Engineer: The target is a Streptomyces methyltransferase, possibly just one domain of it: MEVLSRMSSDTCPHGRAGVTRTGTDPDEARLAALTGEIHRVVRPGAPFVLADLNPEATGARFSTLRYGEPGAVYADGDTVPTTLRRLSGTTVTTACHYRSLPRYQDLLTGAGFPAPDLDLPLAPPQGDGASQPAETRLAPYMILSARGRSDRRTP

The starting binder is a nanobody, numbered sequentially along its chain: QVQLVESGGGLVQTGDSLRLSCAASGRTIRYYSMGWFRQAPGKERELVAAINSDGSITYYADFAKGRFTISRDNAKNMLYLRMSSLKPEDTAVYYCAAYLGFRLYLEEDYYAYWGQGTQVTVSS

A model of the two together, with the target as the first chain:
């Protein structure tokens, strides 16, 4: 219950286990340092999980989400217009910073994690033979996961 | 962990053809864009060809256009470079490289995983 409300409170990587790449060096440096500290303190083999908007899903019209404009191409650090419709019917419009998959990978591996696993969960089919929403074919969100080092020196 | 191992290098003569292979392990490459780089003695490493994760987009350096073909087989976790009309200038160590992502990027610093390389020598 609490997990769902906390994960749905933001359309950008605020409050997620992940980090947001910005167009400024100080913010990126702080995120890299935080990720490194997380890696340093997790137990060997413990999973680290990041959930975020799928950088490959820009321009798609999902049932409750629009991430970027159709046909637009975004580079790392670009502002991406983002609209989310909550269950209440309230629409939240905000601007997220684009981060490509290789930049997410670099963030994790630069902190000492091994190559992350990528999951692109699809929505289940809806309705009886009706037209299916885009999220049944393209994941609006992604999950990156990695485990801590298996061999850690103890001082 | 993504591990890349090149094979298929060797000594050939000018005008010959050669096919390089790159076997990937540890992860399926279907979410990875990949490329071939080369480094000749005394020179900087340079991109030869690149291919996005589903193979729909490719790029070739000017020296490779019309002579080299990059391809991938995601079911077999393999990347290939077919080289034809080889010249002594093609003599180099050839590297397979990859990064997580579906979009094609050409700059070397995007590539997180690298093989150890395979030597190609083209004699006069």
């Amino acid at each position: 219950m609490e997990v769902l409300s906390r994960m749905s409170s933001d359309t950008c990587p605020h409050g997620r286990a992940g980090v947001t790449r910005t167009g400024t060096d100080p913010d990126e440096a702080r995120l890299a340092a935080l990720t490194g500290e997380i890696h340093r303190v997790v137990r060997p083999g413990a999973p680290f999980v990041l959930a975020d908007l799928n950088p490959e899903a820009t321009g798609a019209r999902f049932s409750t989400l629009r991430y970027g404009e159709p046909g637009a191409v975004y580079a790392d650090g670009d502002t991406v217009p983002t609209t989310l419709r909550r269950l209440s019917g309230t629409t939240v419009t905000t601007a997220c910073h684009y981060r490509s998959l290789p930049r997410y990978q670099d963030l994790l591996t630069g902190a000492g994690f091994p190559a992350p696993d990528l999951d692109l969960p699809l929505a289940p089919p809806q309705g009886d033979g009706a037209s299916q929403p885009a999220e049944t074919r393209l994941a609006p969100y992604m999950i990156l996961s990695a485990r801590g080092r298996s061999d850690r020196r103890t001082p | 962990q993504v591990q890349l191992v090149e094979s298929g290098g060797g000594l050939v003569q000018t005008g010959d053809s050669l096919r390089l292979s790159c076997a990937a392990s540890g992860r399926t490459i279907r979410y990875y864009s990949m490329g071939w780089f080369r480094q000749a003695p005394g020179k900087e490493r340079e991109l030869v060809a690149a291919i996005n994760s589903d193979g729909s987009i490719t790029y070739y350096a000017d020296f490779a256009k019309g002579r080299f073909t990059i391809s991938r087989d995601n079911a077999k976790n393999m990347l290939y470079l077919r080289m034809s009309s080889l010249k002594p200038e093609d003599t180099a160590v050839y590297y397979c490289a990859a990064y997580l992502g579906f979009r094609l990027y050409l700059e070397e610093d995007y590539y997180a995983y690298w093989g150890q390389g395979t030597q190609v020598t083209v004699s006069s």

How does it sit?

Analyst: Every structure and binding outcome here is computed, and none is measured. The binder's CDR3 lies across the target's helical Pro102 and Gln105, strand residue Leu118, and loop residues Glu56 and Leu120. CDR1 reaches the target's stretch from Ala115 to Leu120. This design is our first baseline.

Engineer: Leu100 in CDR3 packs against target Gln105 and Leu118, and its backbone hydrogen-bonds to Gln105. Suppose Leu100→Phe were present. Would this become a poorer binder?

Analyst: Yes, a far poorer one is predicted. No reliable pose emerges, perhaps because the larger ring cannot fit among its present neighbours.

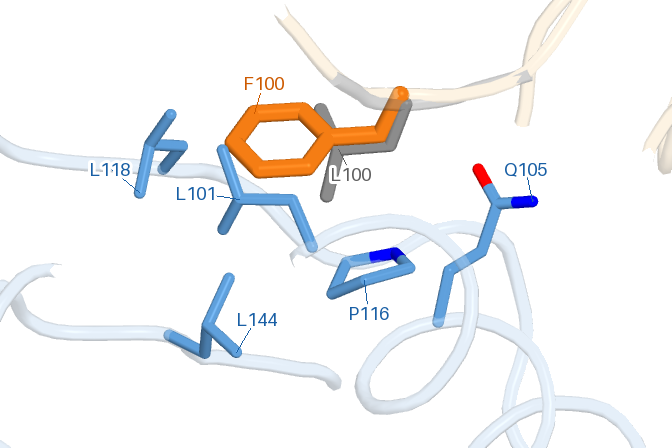
Leu100→Phe near target Gln105 and Leu118, with the old side chain gray, the new one orange and target residues blue. Here and below, any dashes link polar atoms that lie close in one sampled model; only those that persist from model to model count as bonds in the text.

Engineer: Gly101 in CDR3 only grazes target Leu101. If Gly101→Ile were made, would you call the result stronger or weaker?

Analyst: Much weaker, by prediction, with no dependable pose. A branched side chain may crowd the target or forbid a backbone bend that glycine allows.

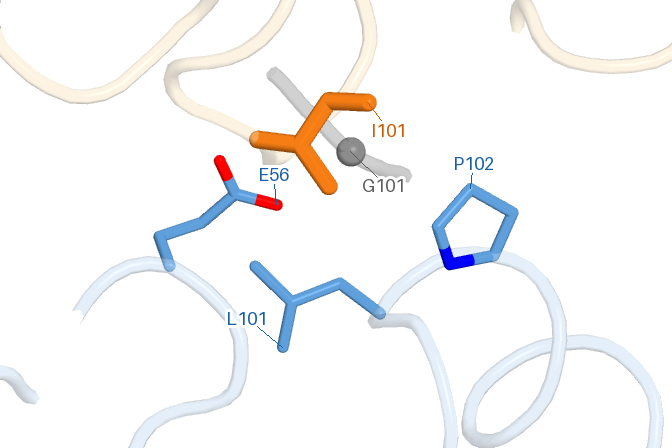
Gly101→Ile with target Glu56, Leu101 and Pro102.

Engineer: Tyr99 in CDR3 rests on target Pro102. Should I expect Tyr99→Leu to boost binding?

Analyst: No, expect a steep decline. The binder's placement becomes uncertain. Aromatic rings stack well on proline, and leucine probably cannot replace that flat face.

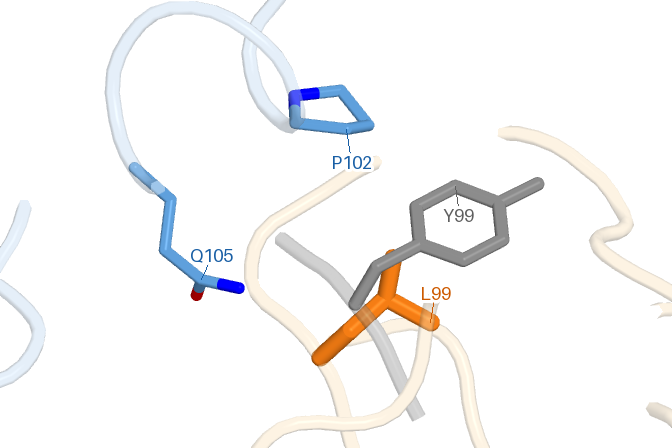
Tyr99→Leu with target Pro102 and Gln105.

Engineer: Arg30 in CDR1 has no steady contact, while Leu100 still meets target Gln105 and Leu118. Suppose Arg30→Ser + Leu100→Phe were present. Would binding suffer?

Analyst: Yes, badly in the prediction, again without a settled pose. Shortening residue 30 does not rescue the phenylalanine.

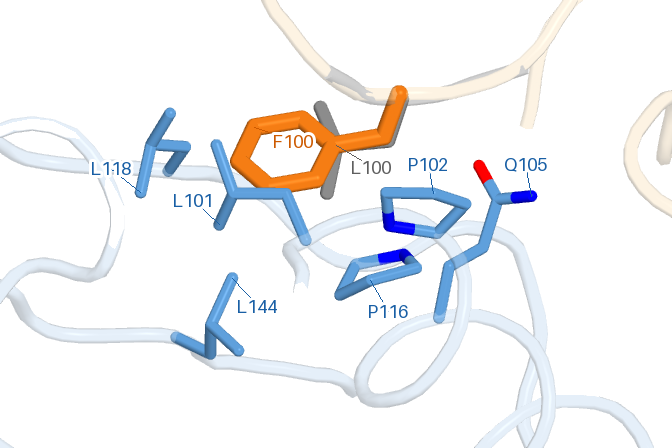
Leu100→Phe with target Leu101, Gln105, Leu118 and Leu144.

Engineer: In CDR1, Arg27 hydrogen-bonds to the target's Ala115 backbone and salt-bridges Asp117, while Tyr32 brushes Gln105, Ala115 and Pro116. In CDR3, Phe102 packs on target Glu56 and Leu120, and Arg103 salt-bridges Glu56 and hydrogen-bonds to Thr58, Tyr98 and the Pro55 backbone. Is Arg27→Tyr + Tyr32→Met + Phe102→Tyr + Arg103→Asn stronger or weaker?

Analyst: Predicted weaker, with no trustworthy pose. Removing both salt bridges is a plausible cause, but the four edits cannot be separated.

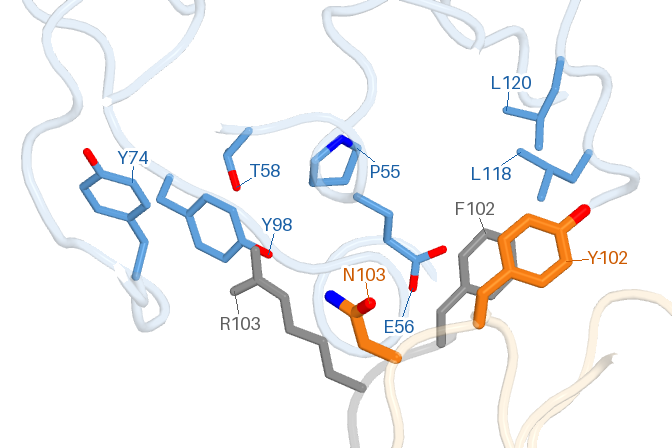
Arg103→Asn and Phe102→Tyr with target Glu56, Thr58, Tyr98 and Leu120.

Engineer: Besides Tyr99 on target Pro102 and Leu100 on Gln105 and Leu118, CDR3 has Ala112 skimming target Gln105 and Asp106, and Tyr113 against Gln105 and Ala115. Should Tyr99→Leu + Leu100→Ile + Ala112→Val + Tyr113→Phe boost binding?

Analyst: No, expect a decline. The pose is unresolved. Tyr99→Leu is harmful alone and may account for it, so we learn little about the others.

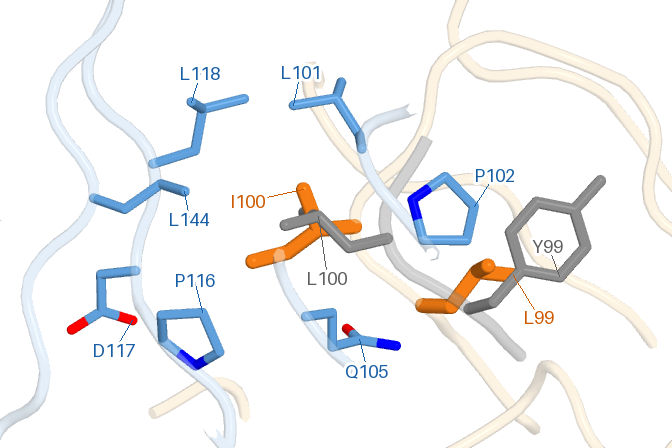
Leu100→Ile and Tyr99→Leu with target Pro102, Gln105 and Leu118.

Engineer: Tyr105 in CDR3 also lies against target Pro102. Suppose Tyr105→Ala were present. Would this be a poorer binder?

Analyst: Yes, the modelled binding is far poorer, and no clear pose remains. A methyl group probably leaves the proline uncovered or the loop less supported.

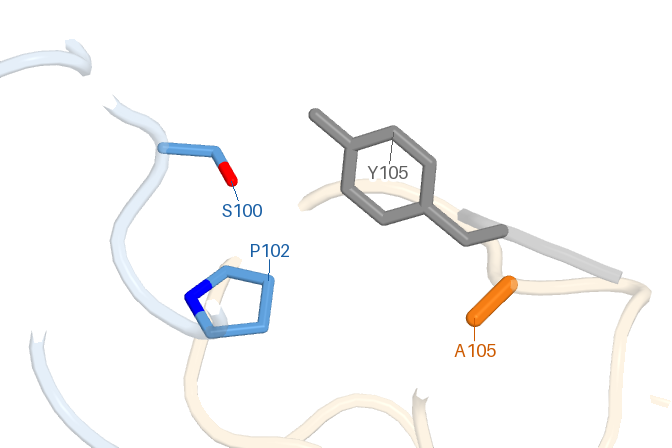
Tyr105→Ala with target Ser100 and Pro102.

Engineer: Binder Arg103 links target Pro55, Glu56, Thr58 and Tyr98. If Arg103→Asn were made alone, would the result be stronger or weaker?

Analyst: Predicted much weaker, with no reliable placement. Asparagine is neutral and short, so it cannot form the salt bridge and probably cannot span those partners.

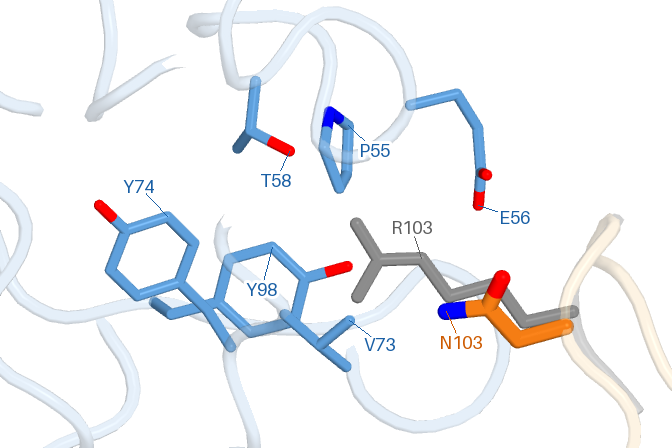
Arg103→Asn with target Pro55, Glu56, Thr58 and Tyr98.

Engineer: Thr28 and Arg30 in CDR1 have no steady contacts. In CDR3, Tyr110 packs against the target's Pro102 and Arg103, and Ala112 skims its Gln105 and Asp106. Should I expect a boost from Thr28→Pro + Arg30→Ser + Tyr110→Arg + Ala112→Val?

Analyst: No, expect a large decline. No convincing pose appears. A positive charge beside the target's Arg103 could be repelled, though this trial isolates no edit.

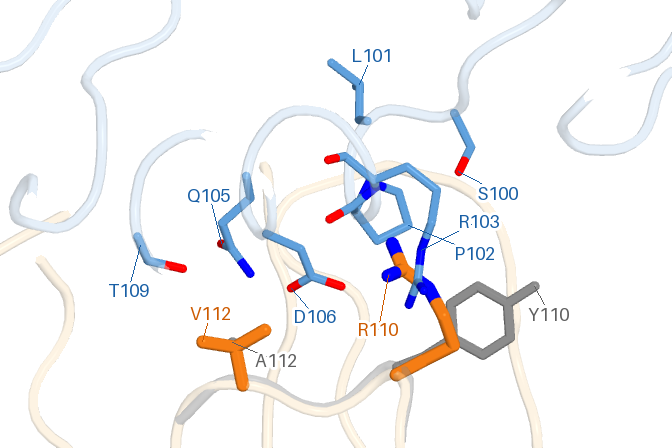
Tyr110→Arg and Ala112→Val with target Pro102, Arg103, Gln105 and Asp106.

Engineer: Tyr31 in CDR1 covers target Leu118 and Leu120, and Leu100 meets target Gln105 and Leu118. Suppose Tyr31→Ser + Leu100→Phe were present. Would this be a poorer binder?

Analyst: No, a better one is predicted, and it becomes the baseline. Ser31 has no steady contact, but Phe100 packs against target Leu101, Gln105, Pro116, Leu118 and Leu144, a largely hydrophobic patch. Binder Phe102 also gains target Leu118. Backbone hydrogen bonds are added between Arg27 and target Pro116, and between binder Arg103 and target Glu56, while Tyr113 leaves target Ala115.

Since Phe100 fares badly alongside Tyr31, I infer that the two rings compete for room around target Leu118. Ser31 alone is untested.

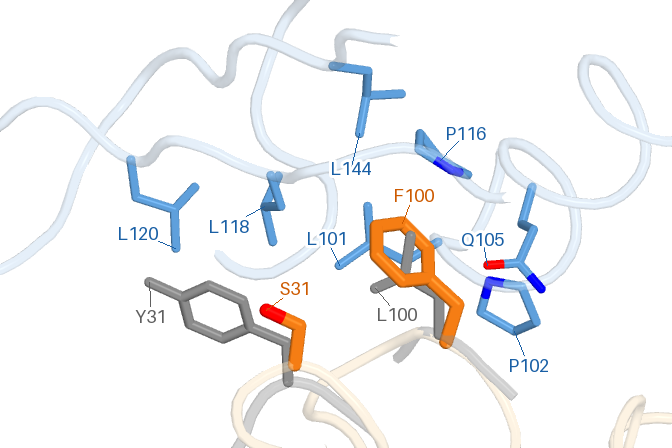
Leu100→Phe and Tyr31→Ser with target Leu101, Pro116, Leu118 and Leu144.

Engineer: Arg27 now hydrogen-bonds to the target backbone at Ala115 and Pro116, packs on Ala115 and salt-bridges Asp117. Ile29 in CDR1 and Ser53 and Ile57 in CDR2 have no steady contacts. Is Arg27→Gln + Ile29→Leu + Ser53→His + Ile57→Ser stronger or weaker?

Analyst: Predicted stronger, so all four enter the baseline. Gln27 keeps the Ala115 packing and Pro116 bond without the salt bridge, and the other three still make no steady contact. The pose shifts: Ser31 hydrogen-bonds to the target's Leu118 backbone, and Tyr105 to target Glu56. Binder Phe102 stops packing on Glu56, and binder Arg103 loses its Glu56 salt bridge and Pro55 bond. The new seating may fit better, but no single edit can take credit yet.

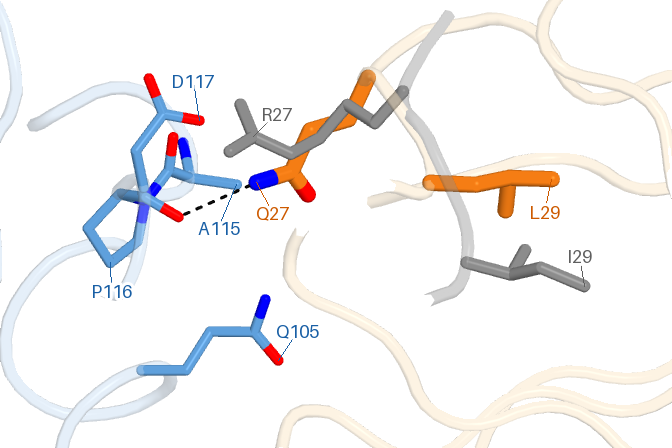
Arg27→Gln and Ile29→Leu with target Ala115, Pro116 and Asp117.

Engineer: Gln27 touches target Ala115 and bonds to the Pro116 backbone. Should I expect Gln27→Arg to boost binding?

Analyst: No, expect a sharp decline. Arginine keeps the Ala115 packing but loses the Pro116 bond and recovers no salt bridge. Tyr105 also loses its bond to target Glu56. The shorter, neutral glutamine apparently suits this pose, and probably contributes to the previous gain.

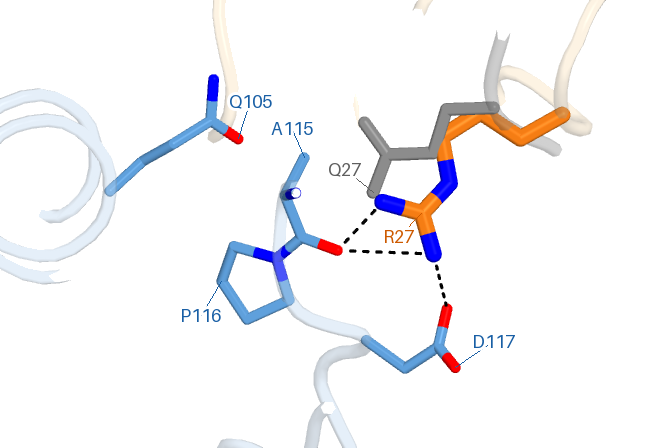
Gln27→Arg with target Ala115, Pro116 and Asp117.

Engineer: Ser31 sits against target Leu118 and hydrogen-bonds to its backbone. Suppose Ser31→Phe were present. Would binding be poorer?

Analyst: Yes, far poorer by prediction, with no definite pose. Phenylalanine has no hydroxyl to offer, and likely brings back the crowding inferred between a ring at 31 and Phe100.

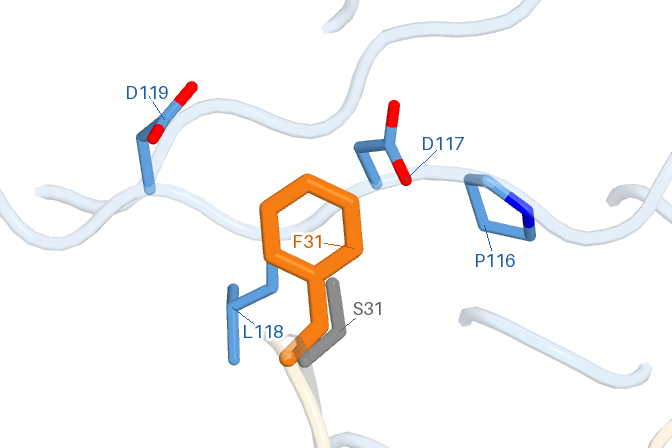
Ser31→Phe with target Asp117, Leu118 and Asp119.

Engineer: Ala112 in CDR3 now has no steady target contact. If Ala112→Gly were made, would you call the result stronger or weaker?

Analyst: Stronger in the prediction, and this becomes the baseline. Gly112 makes no steady contact either, and Tyr105 loses its bond to target Glu56, so the contacts don't explain the gain. Glycine might let the loop settle more easily.

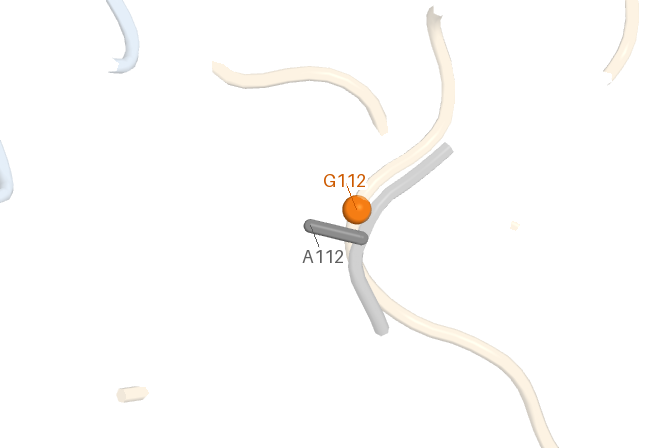
Ala112→Gly, with no target residue near enough to draw.

Engineer: Ser31 bonds to the target's Leu118 backbone, Tyr32 bonds to target Gln105, and Tyr99 rests on target Pro102. Phe102 packs on target Leu118 and Leu120, with a backbone bond to Glu56. Should Ser31→Asp + Tyr32→Asn + Tyr99→Phe + Phe102→Leu boost binding?

Analyst: No, expect a large decline. No secure pose is found. Asp31 might be repelled by target Asp117 and Asp119, and the smaller residues at 32 and 102 may fall short of their partners, but the blame cannot be divided.

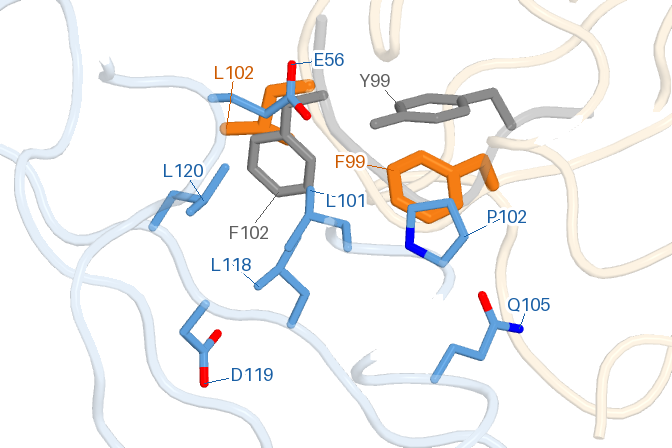
Phe102→Leu and Tyr99→Phe with target Glu56, Pro102, Leu118 and Leu120.

Engineer: Which design comes out best, and what does this target want?

Analyst: The best carries Arg27→Gln + Ile29→Leu + Tyr31→Ser + Ser53→His + Ile57→Ser + Leu100→Phe + Ala112→Gly. It has a confidently modelled interface and is predicted to bind far better than the start: QVQLVESGGGLVQTGDSLRLSCAASGQTLRSYSMGWFRQAPGKERELVAAINHDGSSTYYADFAKGRFTISRDNAKNMLYLRMSSLKPEDTAVYYCAAYFGFRLYLEEDYYGYWGQGTQVTVSS

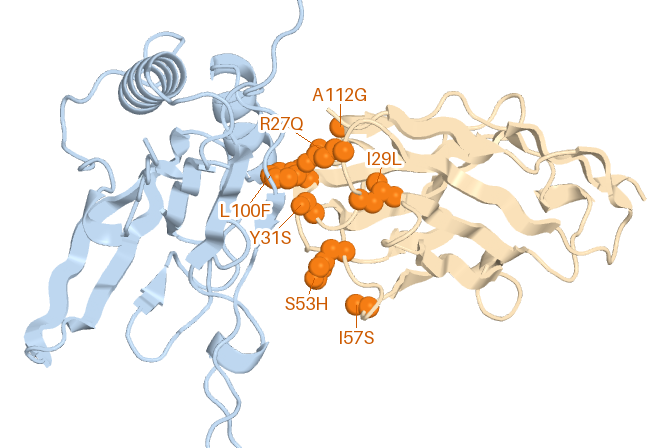
The whole final complex, with the target pale blue, the binder pale orange and side chains that differ from the start as orange spheres.

The predictions favor an aromatic CDR3 core: Phe100 on the target's Leu101, Pro116, Leu118 and Leu144 patch, Phe102 across its Leu118 and Leu120, and Tyr99 on its Pro102. Phe100 is favored only with small, polar Ser31, which bonds to the target's Leu118 backbone.

Polar contacts surround that core. Gln27 bonds to the target's Pro116 backbone, Arg30 salt-bridges target Asp117, Tyr32 and Tyr113 bond to target Gln105, and binder Arg103 lies against target Glu56. Glycine is favored at binder positions 101 and 112.

The predictions argue against rings at both 31 and 100, and against arginine at 27 in the shifted pose. Judging from the starting design, also avoid bulk at 101 and shrinking the binder's Tyr99, Arg103 or Tyr105.